# Tuning an antibody against a DUF6504 domain-containing protein

The target is a DUF6504 domain-containing protein from Bacillota.

Target sequence (residues written without a prefix): MSRILNRPVDVTTGPDGRPAAFRFAGGRERVCAVLDTWMETGRWWEQEPELIAYRVETESGGVFELNFIPREQRWLLYKAYD

Starting Fv (heavy chain H:, light chain L:, each numbered sequentially): VH: DVQLQESGPSLVKPSQTLSLTCSVTGDSVRYGLWSWIRKFPGNRLEYMGYVDHDGDTGYNPSLKSRISITRDTSKNQYYLDLNSVTTEDTATYYCANLIYFYWGQGTLVTVSA VL: DIVLTQSPATLSVTPGNSVSLSCRASQSVEENLHWYQQKSHESPRLLIKYAKDLESGIPSRFSGSGSGTDFTLSINSVETEDFGMYFCQQDYDENYTFGGGTKLEIK

Backbone model:
């Protein structure tokens, strides 16, 4: 079961720019694996995508999707899986 | 630039199924969250539902028994089917991606005998 | 459903004056509240996203404030092109809802 959240969230990134931790449900989630990543762009000819998506697994056993929007330098917690 | 364009009939008879297509250019419906919204006479907006990148759907509870939203990634389109329409379903229908705040131009559908 | 109540329903203003439009949510939507302008027979135009962030290309006379349940759209020195309908929208839960709108009209 999954839920669309689409909420602004503070994300701590690692040296490679990938998400390492974020806050959810009043607690800090630590990323233990990036399961998948993809880019969404309406302008394939530009160097900067509109959104970079990360599907992550956390140490608590959760699976989440985090979206980074480069133009706004904004992270969104997009989706939580059960 | 991402563009969304609604297409389909402008007149539908009561009890029929309203079927609309959203054609998307500049982005892929394979990714993201793709929605339908309608605006009734009197300026009330109603979110109808979505289909997302996993093929999951979420529908407004008031429409749940009558609505289906699907996609065809090979045509880069997604669709609205609303069954058993009545005159109260007369509205302007918009397709939208509300992650990026992209809206189609809207298409008026009148339900009338 | 999360109900968004906008007030006033109609706001008459002389160009050059400033106005504030209210949107109140029936439960907290945190910062997941967006403001749109819609003119007759057009699609909604995003003004403010996530309560306070001005959309690119929108004049700086528009601003947004609030969080939780009480939100305000402010227009400093209204111009003639600003008349039309204004809607708030929440995406805090997946059953998104819109406010009933405020009509901004020339006095």

Every structure here comes from a model, and every effect on binding is predicted from it rather than measured.

## 1. H:H53->K + L:Y50->S

Problem: The starting design, our first incumbent, has no reliable docking position, so its contacts are unknown. What happens if CDR-H2 gains a lysine and CDR-L2 trades an aromatic ring for serine?

Solution: The pair is predicted to be harmful. The candidate's placement is also uncertain, leaving no contacts to explain why.

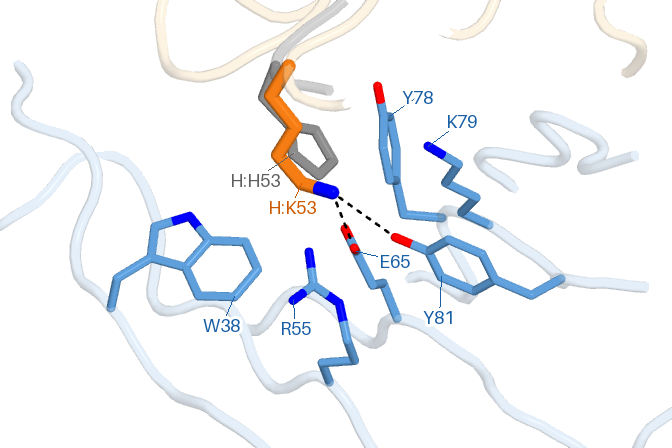
H:H53->K with target W38, E65 and Y78; in close-ups, old side chains are gray, new ones orange and target residues blue. In every panel, a dashed line is a polar contact in that particular model; the description keeps to bonds found in a majority of the models.

## 2. L:E31->K + L:N32->L

Problem: Neither of these CDR-L1 neighbours has a known partner. Does it pay to reverse the charge of one and make the other hydrophobic?

Solution: This candidate is a poorer predicted binder. It still does not dock convincingly, and the two effects cannot be separated.

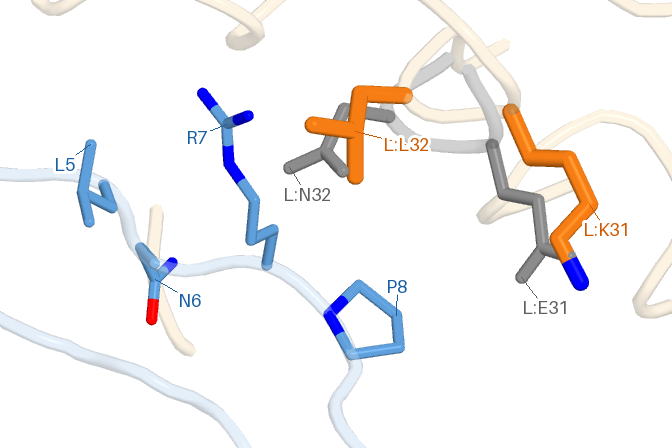
L:E31->K + L:N32->L with target L5, N6, R7 and P8.

## 3. H:D52->Y + H:Y100->K

Problem: An acid in CDR-H2 becomes aromatic, while an aromatic in CDR-H3 becomes basic. With no established contacts for either, what follows?

Solution: The pair is predicted to be harmless but no help, so the incumbent stays. With neither design firmly placed, the tie says little about what these positions tolerate.

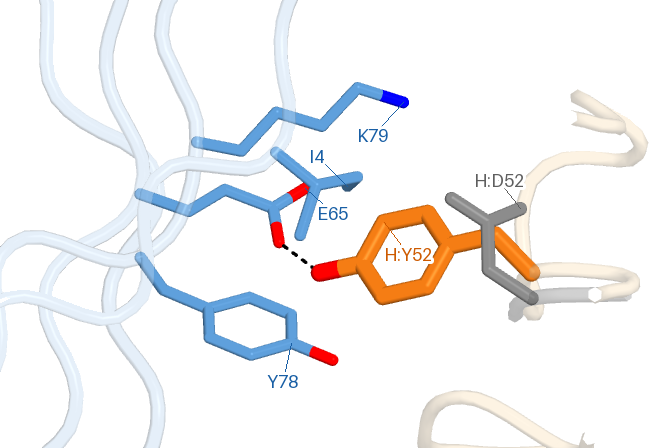
H:D52->Y with target I4, E65, Y78 and K79.

## 4. H:H53->F + H:D56->Q

Problem: Both mutations reduce the polarity of CDR-H2, whose partners are still unknown. Is a phenyl ring plus a neutral amide an improvement?

Solution: Together they are expected to hurt. The binding mode remains unresolved and offers no explanation.

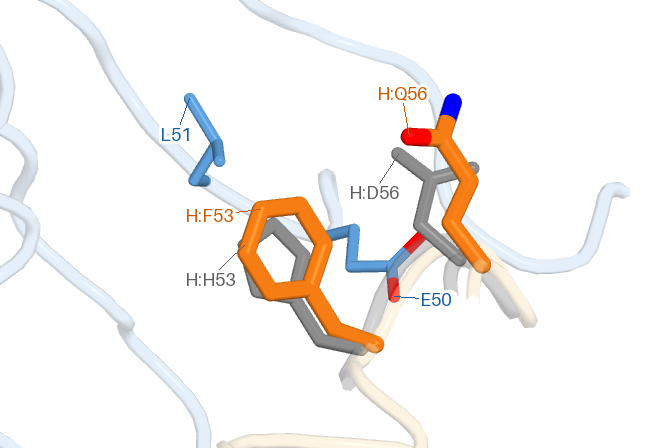
H:H53->F + H:D56->Q with target E50 and L51, the old binder superimposed on the new pose.

## 5. H:Y31->H

Problem: This CDR-H1 tyrosine has no contacts we can trust. How does a smaller, more polar ring fare?

Solution: Histidine is predicted to be harmful in this background. The model cannot place the candidate securely, so the cause is unclear.

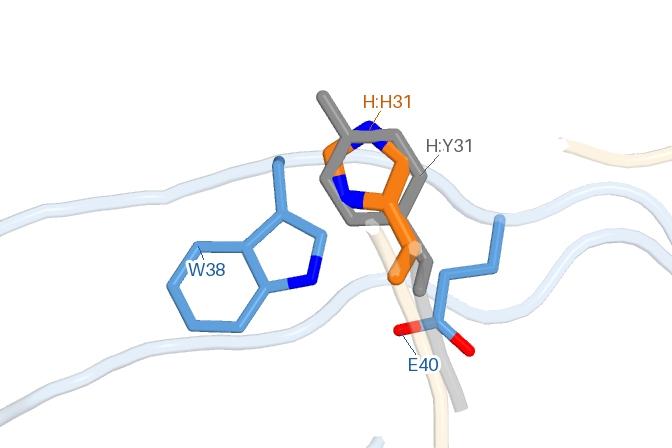
H:Y31->H with target W38 and E40.

## 6. H:L33->W + L:D91->N

Problem: CDR-H1 gains a bulky indole and CDR-L3 loses a negative charge, both at sites without known partners. What is the net effect?

Solution: The result is a poorer predicted binder, again without a dependable interface to inspect.

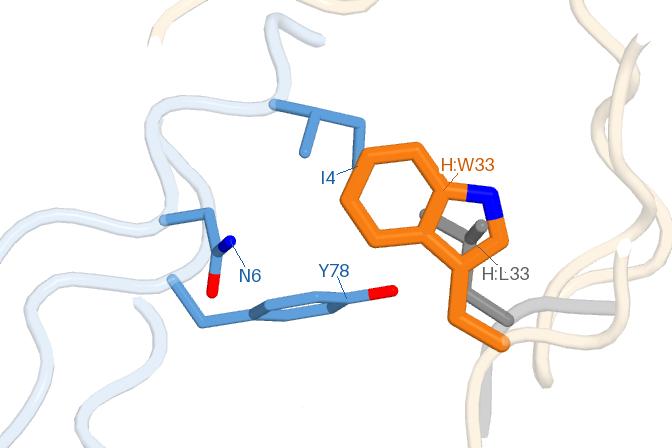
H:L33->W with target I4, N6 and Y78.

## 7. H:L33->F + H:Y100->W

Problem: Large aromatics can bury more surface, provided there is room. With the old residues' contacts unknown, do bigger side chains suit CDR-H1 and CDR-H3?

Solution: The combination is expected to hurt, and docking stays uncertain. Both candidates that enlarge H:L33 have fallen short, but each carries a second mutation.

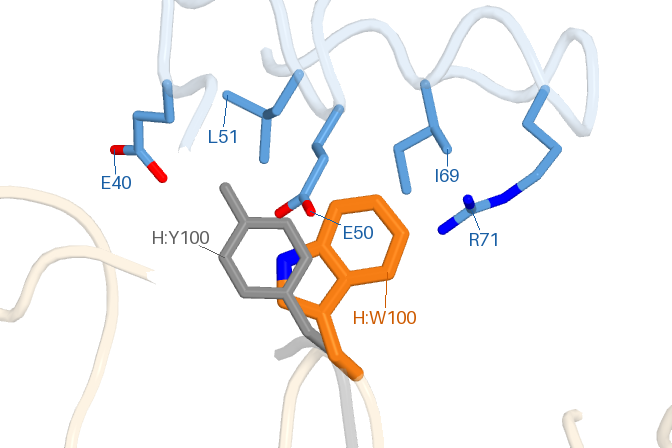
H:Y100->W with target E40, E50 and L51.

## 8. L:N32->S

Problem: Serine keeps this CDR-L1 position polar while shortening it. The asparagine has no assigned partner; does trimming it matter?

Solution: On the starting design, the mutation is predicted to be harmful. No reliable contacts emerge to account for it.

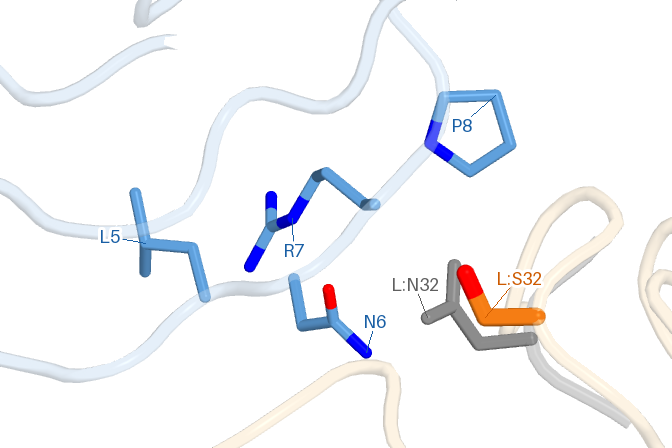
L:N32->S with target L5, N6, R7 and P8.

## 9. L:N32->D + L:E55->M

Problem: One acid is added to CDR-L1 and another removed from CDR-L2, where contacts are equally unknown. What does moving the charge do?

Solution: It gives a poorer predicted binder whose position on the target remains undetermined.

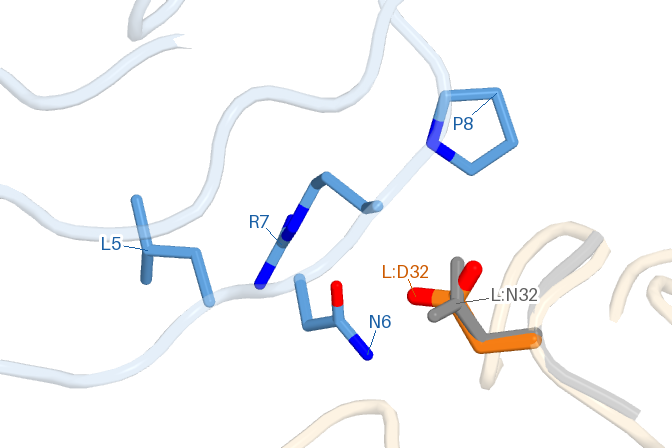
L:N32->D with target L5, N6, R7 and P8.

## 10. L:Y96->R

Problem: A CDR-L3 tyrosine with no established contact becomes long, flexible and positive. How does the design respond?

Solution: The mutation is predicted to be helpful, and the candidate becomes the incumbent. A credible binding mode now appears, with L:R96 grazing I4 and N6 near the target's N-terminus. Arginine may fit beside this stretch more easily than a rigid ring, though such light contact hardly explains the gain.

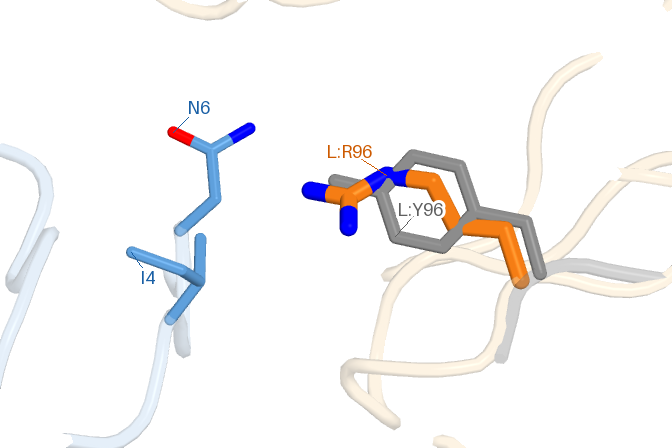
L:Y96->R with target I4 and N6.

## 11. H:D27->R + L:N32->S

Problem: In CDR-H1, H:D27 rests against target G42. In CDR-L1, L:N32 hydrogen-bonds to the backbone of N6 and lies against R7. What do a charge reversal and a shorter side chain achieve?

Solution: This is a far better predicted binder, and both mutations are carried forward. H:R27 forms a salt bridge with E50, while L:S32 keeps the N6 bond but leaves R7.

Elsewhere, H:D1 pairs with R43, and L:D91 settles against N6 with a backbone-to-backbone hydrogen bond. H:D56 loses its bond to S2, and H:Y100 and H:Y102 let go of E50. The new charge pairs and closer grip on N6 plausibly outweigh those losses. Serine alone was unfavourable in candidate 8, so its value may depend on context.

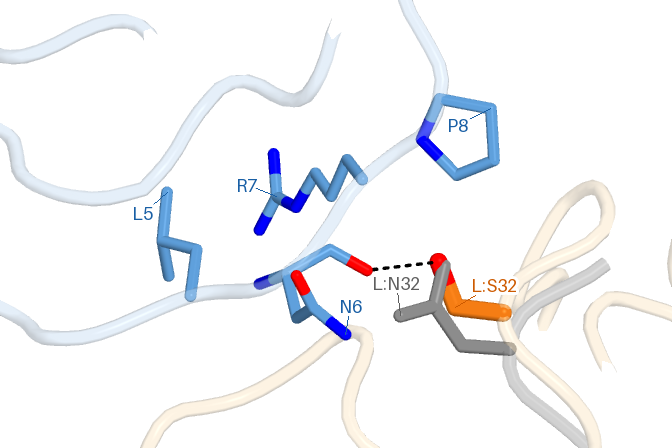
L:N32->S with target L5, N6, R7 and P8.

## 12. H:G26->Y + H:D52->H

Problem: H:G26 in CDR-H1 only brushes G42, while H:D52 in CDR-H2 makes a salt bridge with K79. What happens when both acquire rings?

Solution: The pair is expected to hurt. H:Y26 still only brushes G42. H:H52 contacts I4 and Y78 and hydrogen-bonds to the latter, but its bridge to K79 is gone. H:Y31 and H:H53 also lose W38, and H:H53 loses its bond to E65. In this binding mode, new packing probably cannot repay the lost charge pair and disturbed neighbours, although neither mutation is isolated.

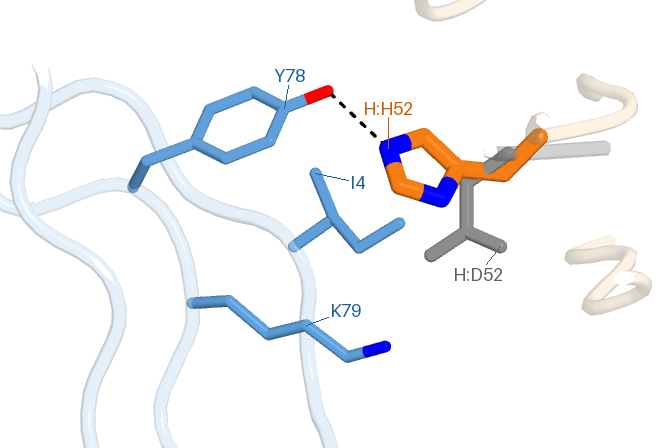
H:D52->H with target I4, Y78 and K79.

## 13. H:Y31->H + L:D93->E

Problem: H:Y31 lies against W38 and E40, and L:D93 in CDR-L3 makes glancing contact with I4 and L5. How do a smaller ring and a longer acid fare?

Solution: They are predicted to be helpful, giving a new incumbent. H:H31 touches only E40, and L:E93 remains marginal. H:D52 gains contact with I4, while L:E94 loses a bond to that residue's backbone. These shifts do not clearly explain the gain, and histidine alone was unfavourable in candidate 5.

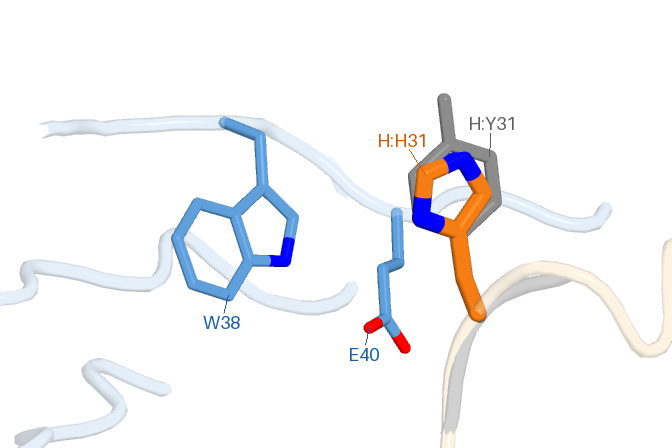
H:Y31->H with target W38 and E40.

## 14. H:R27->D

Problem: H:R27 forms a salt bridge with E50. What if the original aspartate returns?

Solution: The reversion is predicted to be harmful. H:D27 hydrogen-bonds to T41 and H:Y102 regains its bond to E50, but the bridge disappears and L:E94 leaves R3. In this background, the charge pair seems to be worth more than its replacements.

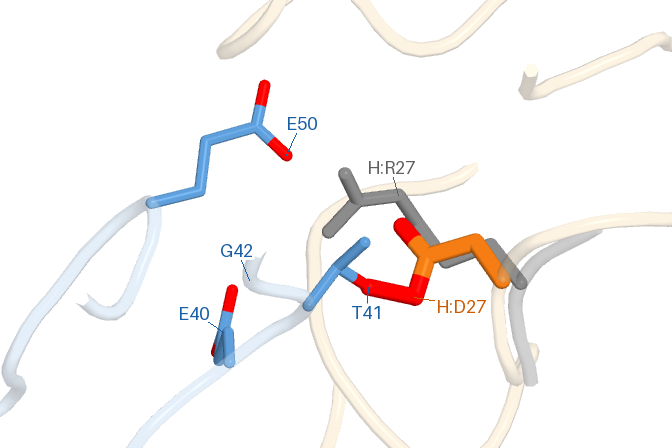
H:R27->D with target E40, T41, G42 and E50.

## 15. H:R27->D + H:H31->S + L:D53->T + L:R96->Y

Problem: H:R27 pairs with E50, H:H31 lies against E40, and L:D53 in CDR-L2 pairs with R74. L:R96 now hydrogen-bonds to the backbone of I4 and L5. What comes of replacing all four?

Solution: The candidate is a far poorer predicted binder and no longer docks reliably. Removing two salt bridges and the backbone bonds together is the likely cause. No single mutation can be blamed, though every design with L:Y96 has lacked a secure placement.

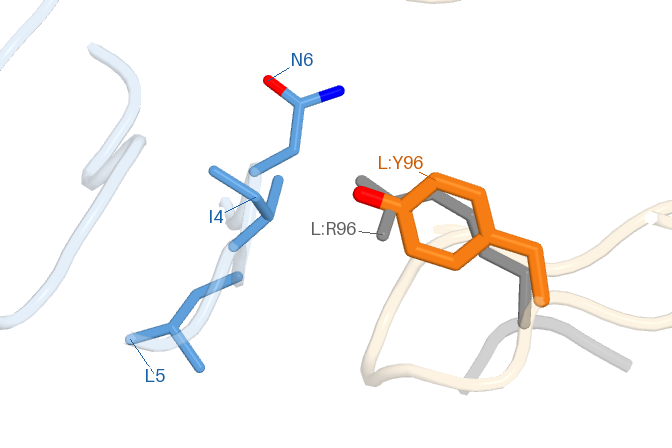
L:R96->Y with target I4, L5 and N6.

## 16. H:R27->D + H:W34->R + H:I99->L + L:E55->S

Problem: H:R27 still bridges to E50, and H:I99 in CDR-H3 sits against N6 and Y78. H:W34 in CDR-H1 and L:E55 in CDR-L2 make no lasting target contact. How does this set perform?

Solution: It is expected to help, and all four mutations enter the incumbent. H:D27, H:R34 and L:S55 make no stable contact with the target. H:L99 keeps Y78 and exchanges N6 for L51, while H:Y50 gains a bond to the I4 backbone.

Leucine's different branching may suit the hydrophobic L51 and Y78 surface, but indirect effects of the other mutations could matter too. Despite candidate 14, the bridge to E50 appears dispensable in this combination.

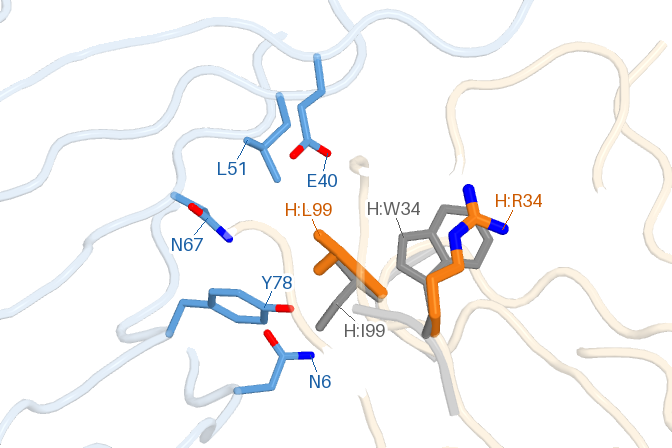
H:I99->L + H:W34->R with target N6, E40, L51 and Y78.

## 17. H:G32->N + L:D91->Q

Problem: The backbone of H:G32 in CDR-H1 hydrogen-bonds to E40. L:D91 lies against N6 and bonds to it twice, once backbone to backbone. Can larger amide side chains do these jobs?

Solution: The pair is predicted to be very harmful. H:N32 merely skims E40 and Y78, and L:Q91 keeps its packing on N6 but only one bond, to the backbone. H:D56 gains a bond to S2, yet the H:Y50 bond to I4, the H:L99 contact with Y78 and the H:Y100 bond to E40 all vanish. Added bulk at one or both sites probably unsettles a close fit.

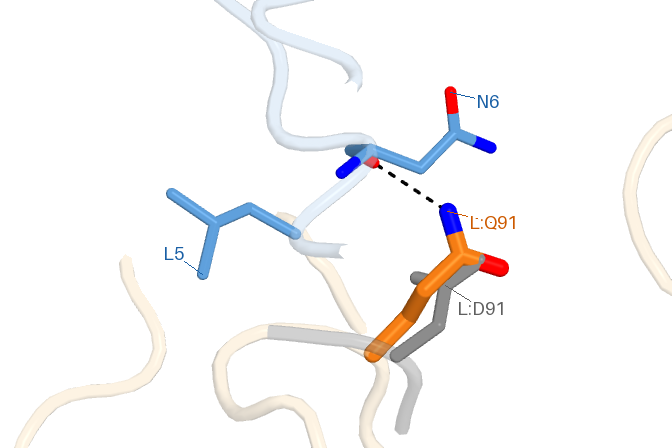
L:D91->Q with target L5 and N6.

## The resulting design

Candidate 16 is the best overall, a far better predicted binder than the start, with a confidently modelled interface. Its net mutations are H:Y31->H + H:W34->R + H:I99->L + L:N32->S + L:E55->S + L:D93->E + L:Y96->R.

Final sequence: VH: DVQLQESGPSLVKPSQTLSLTCSVTGDSVRHGLRSWIRKFPGNRLEYMGYVDHDGDTGYNPSLKSRISITRDTSKNQYYLDLNSVTTEDTATYYCANLLYFYWGQGTLVTVSA VL: DIVLTQSPATLSVTPGNSVSLSCRASQSVEESLHWYQQKSHESPRLLIKYAKDLSSGIPSRFSGSGSGTDFTLSINSVETEDFGMYFCQQDYEENRTFGGGTKLEIK

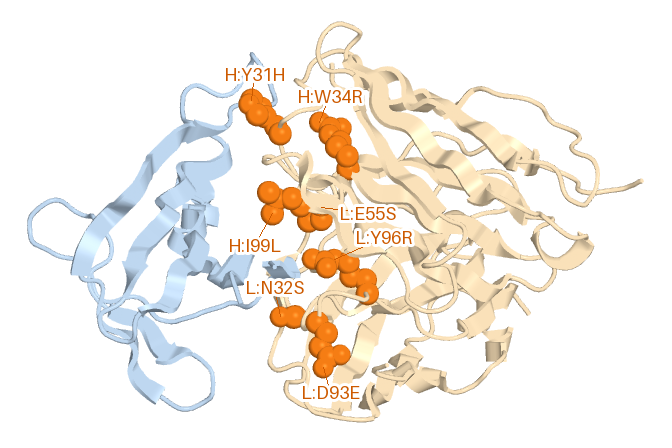
The final complex, with the target pale blue, the binder pale orange and side chains that differ from the start as orange spheres.

## What this target wants

The predictions favor hydrogen bonds along target I4 to R7. Arginine at L:96 has the clearest single-mutation support and reaches the backbone of I4 and L5. H:Y50 also bonds to I4, while compact polar L:S32 and L:D91 hold N6. Aromatic L:Y50 bonds to N6 and covers P8, R74 and L76, and L:Y92 engages R7.

The modelled interface also rests on complementary charges. The acids H:D52, H:D54 and H:D56 surround K79, with H:D54 also reaching R55. L:D53 pairs with R74, and framework L:K49 with E72. Further acids call for caution, since H:D54 already lies near E65 and L:D53 near E72.

For packing, the models favor leucine at H:33 against I4 and at H:99 against L51 and Y78, with the H:H53 ring against W38, E65 and Y78. E40 is held by H:H31, the H:G32 backbone and H:Y100.

The predictions argue against restoring tyrosine at L:96, stripping several salt bridges at once, and adding bulk at H:32 and L:91 together. Most of these preferences come from combined mutations, and some substitutions fare differently as their surroundings change, so each needs checking in the design at hand.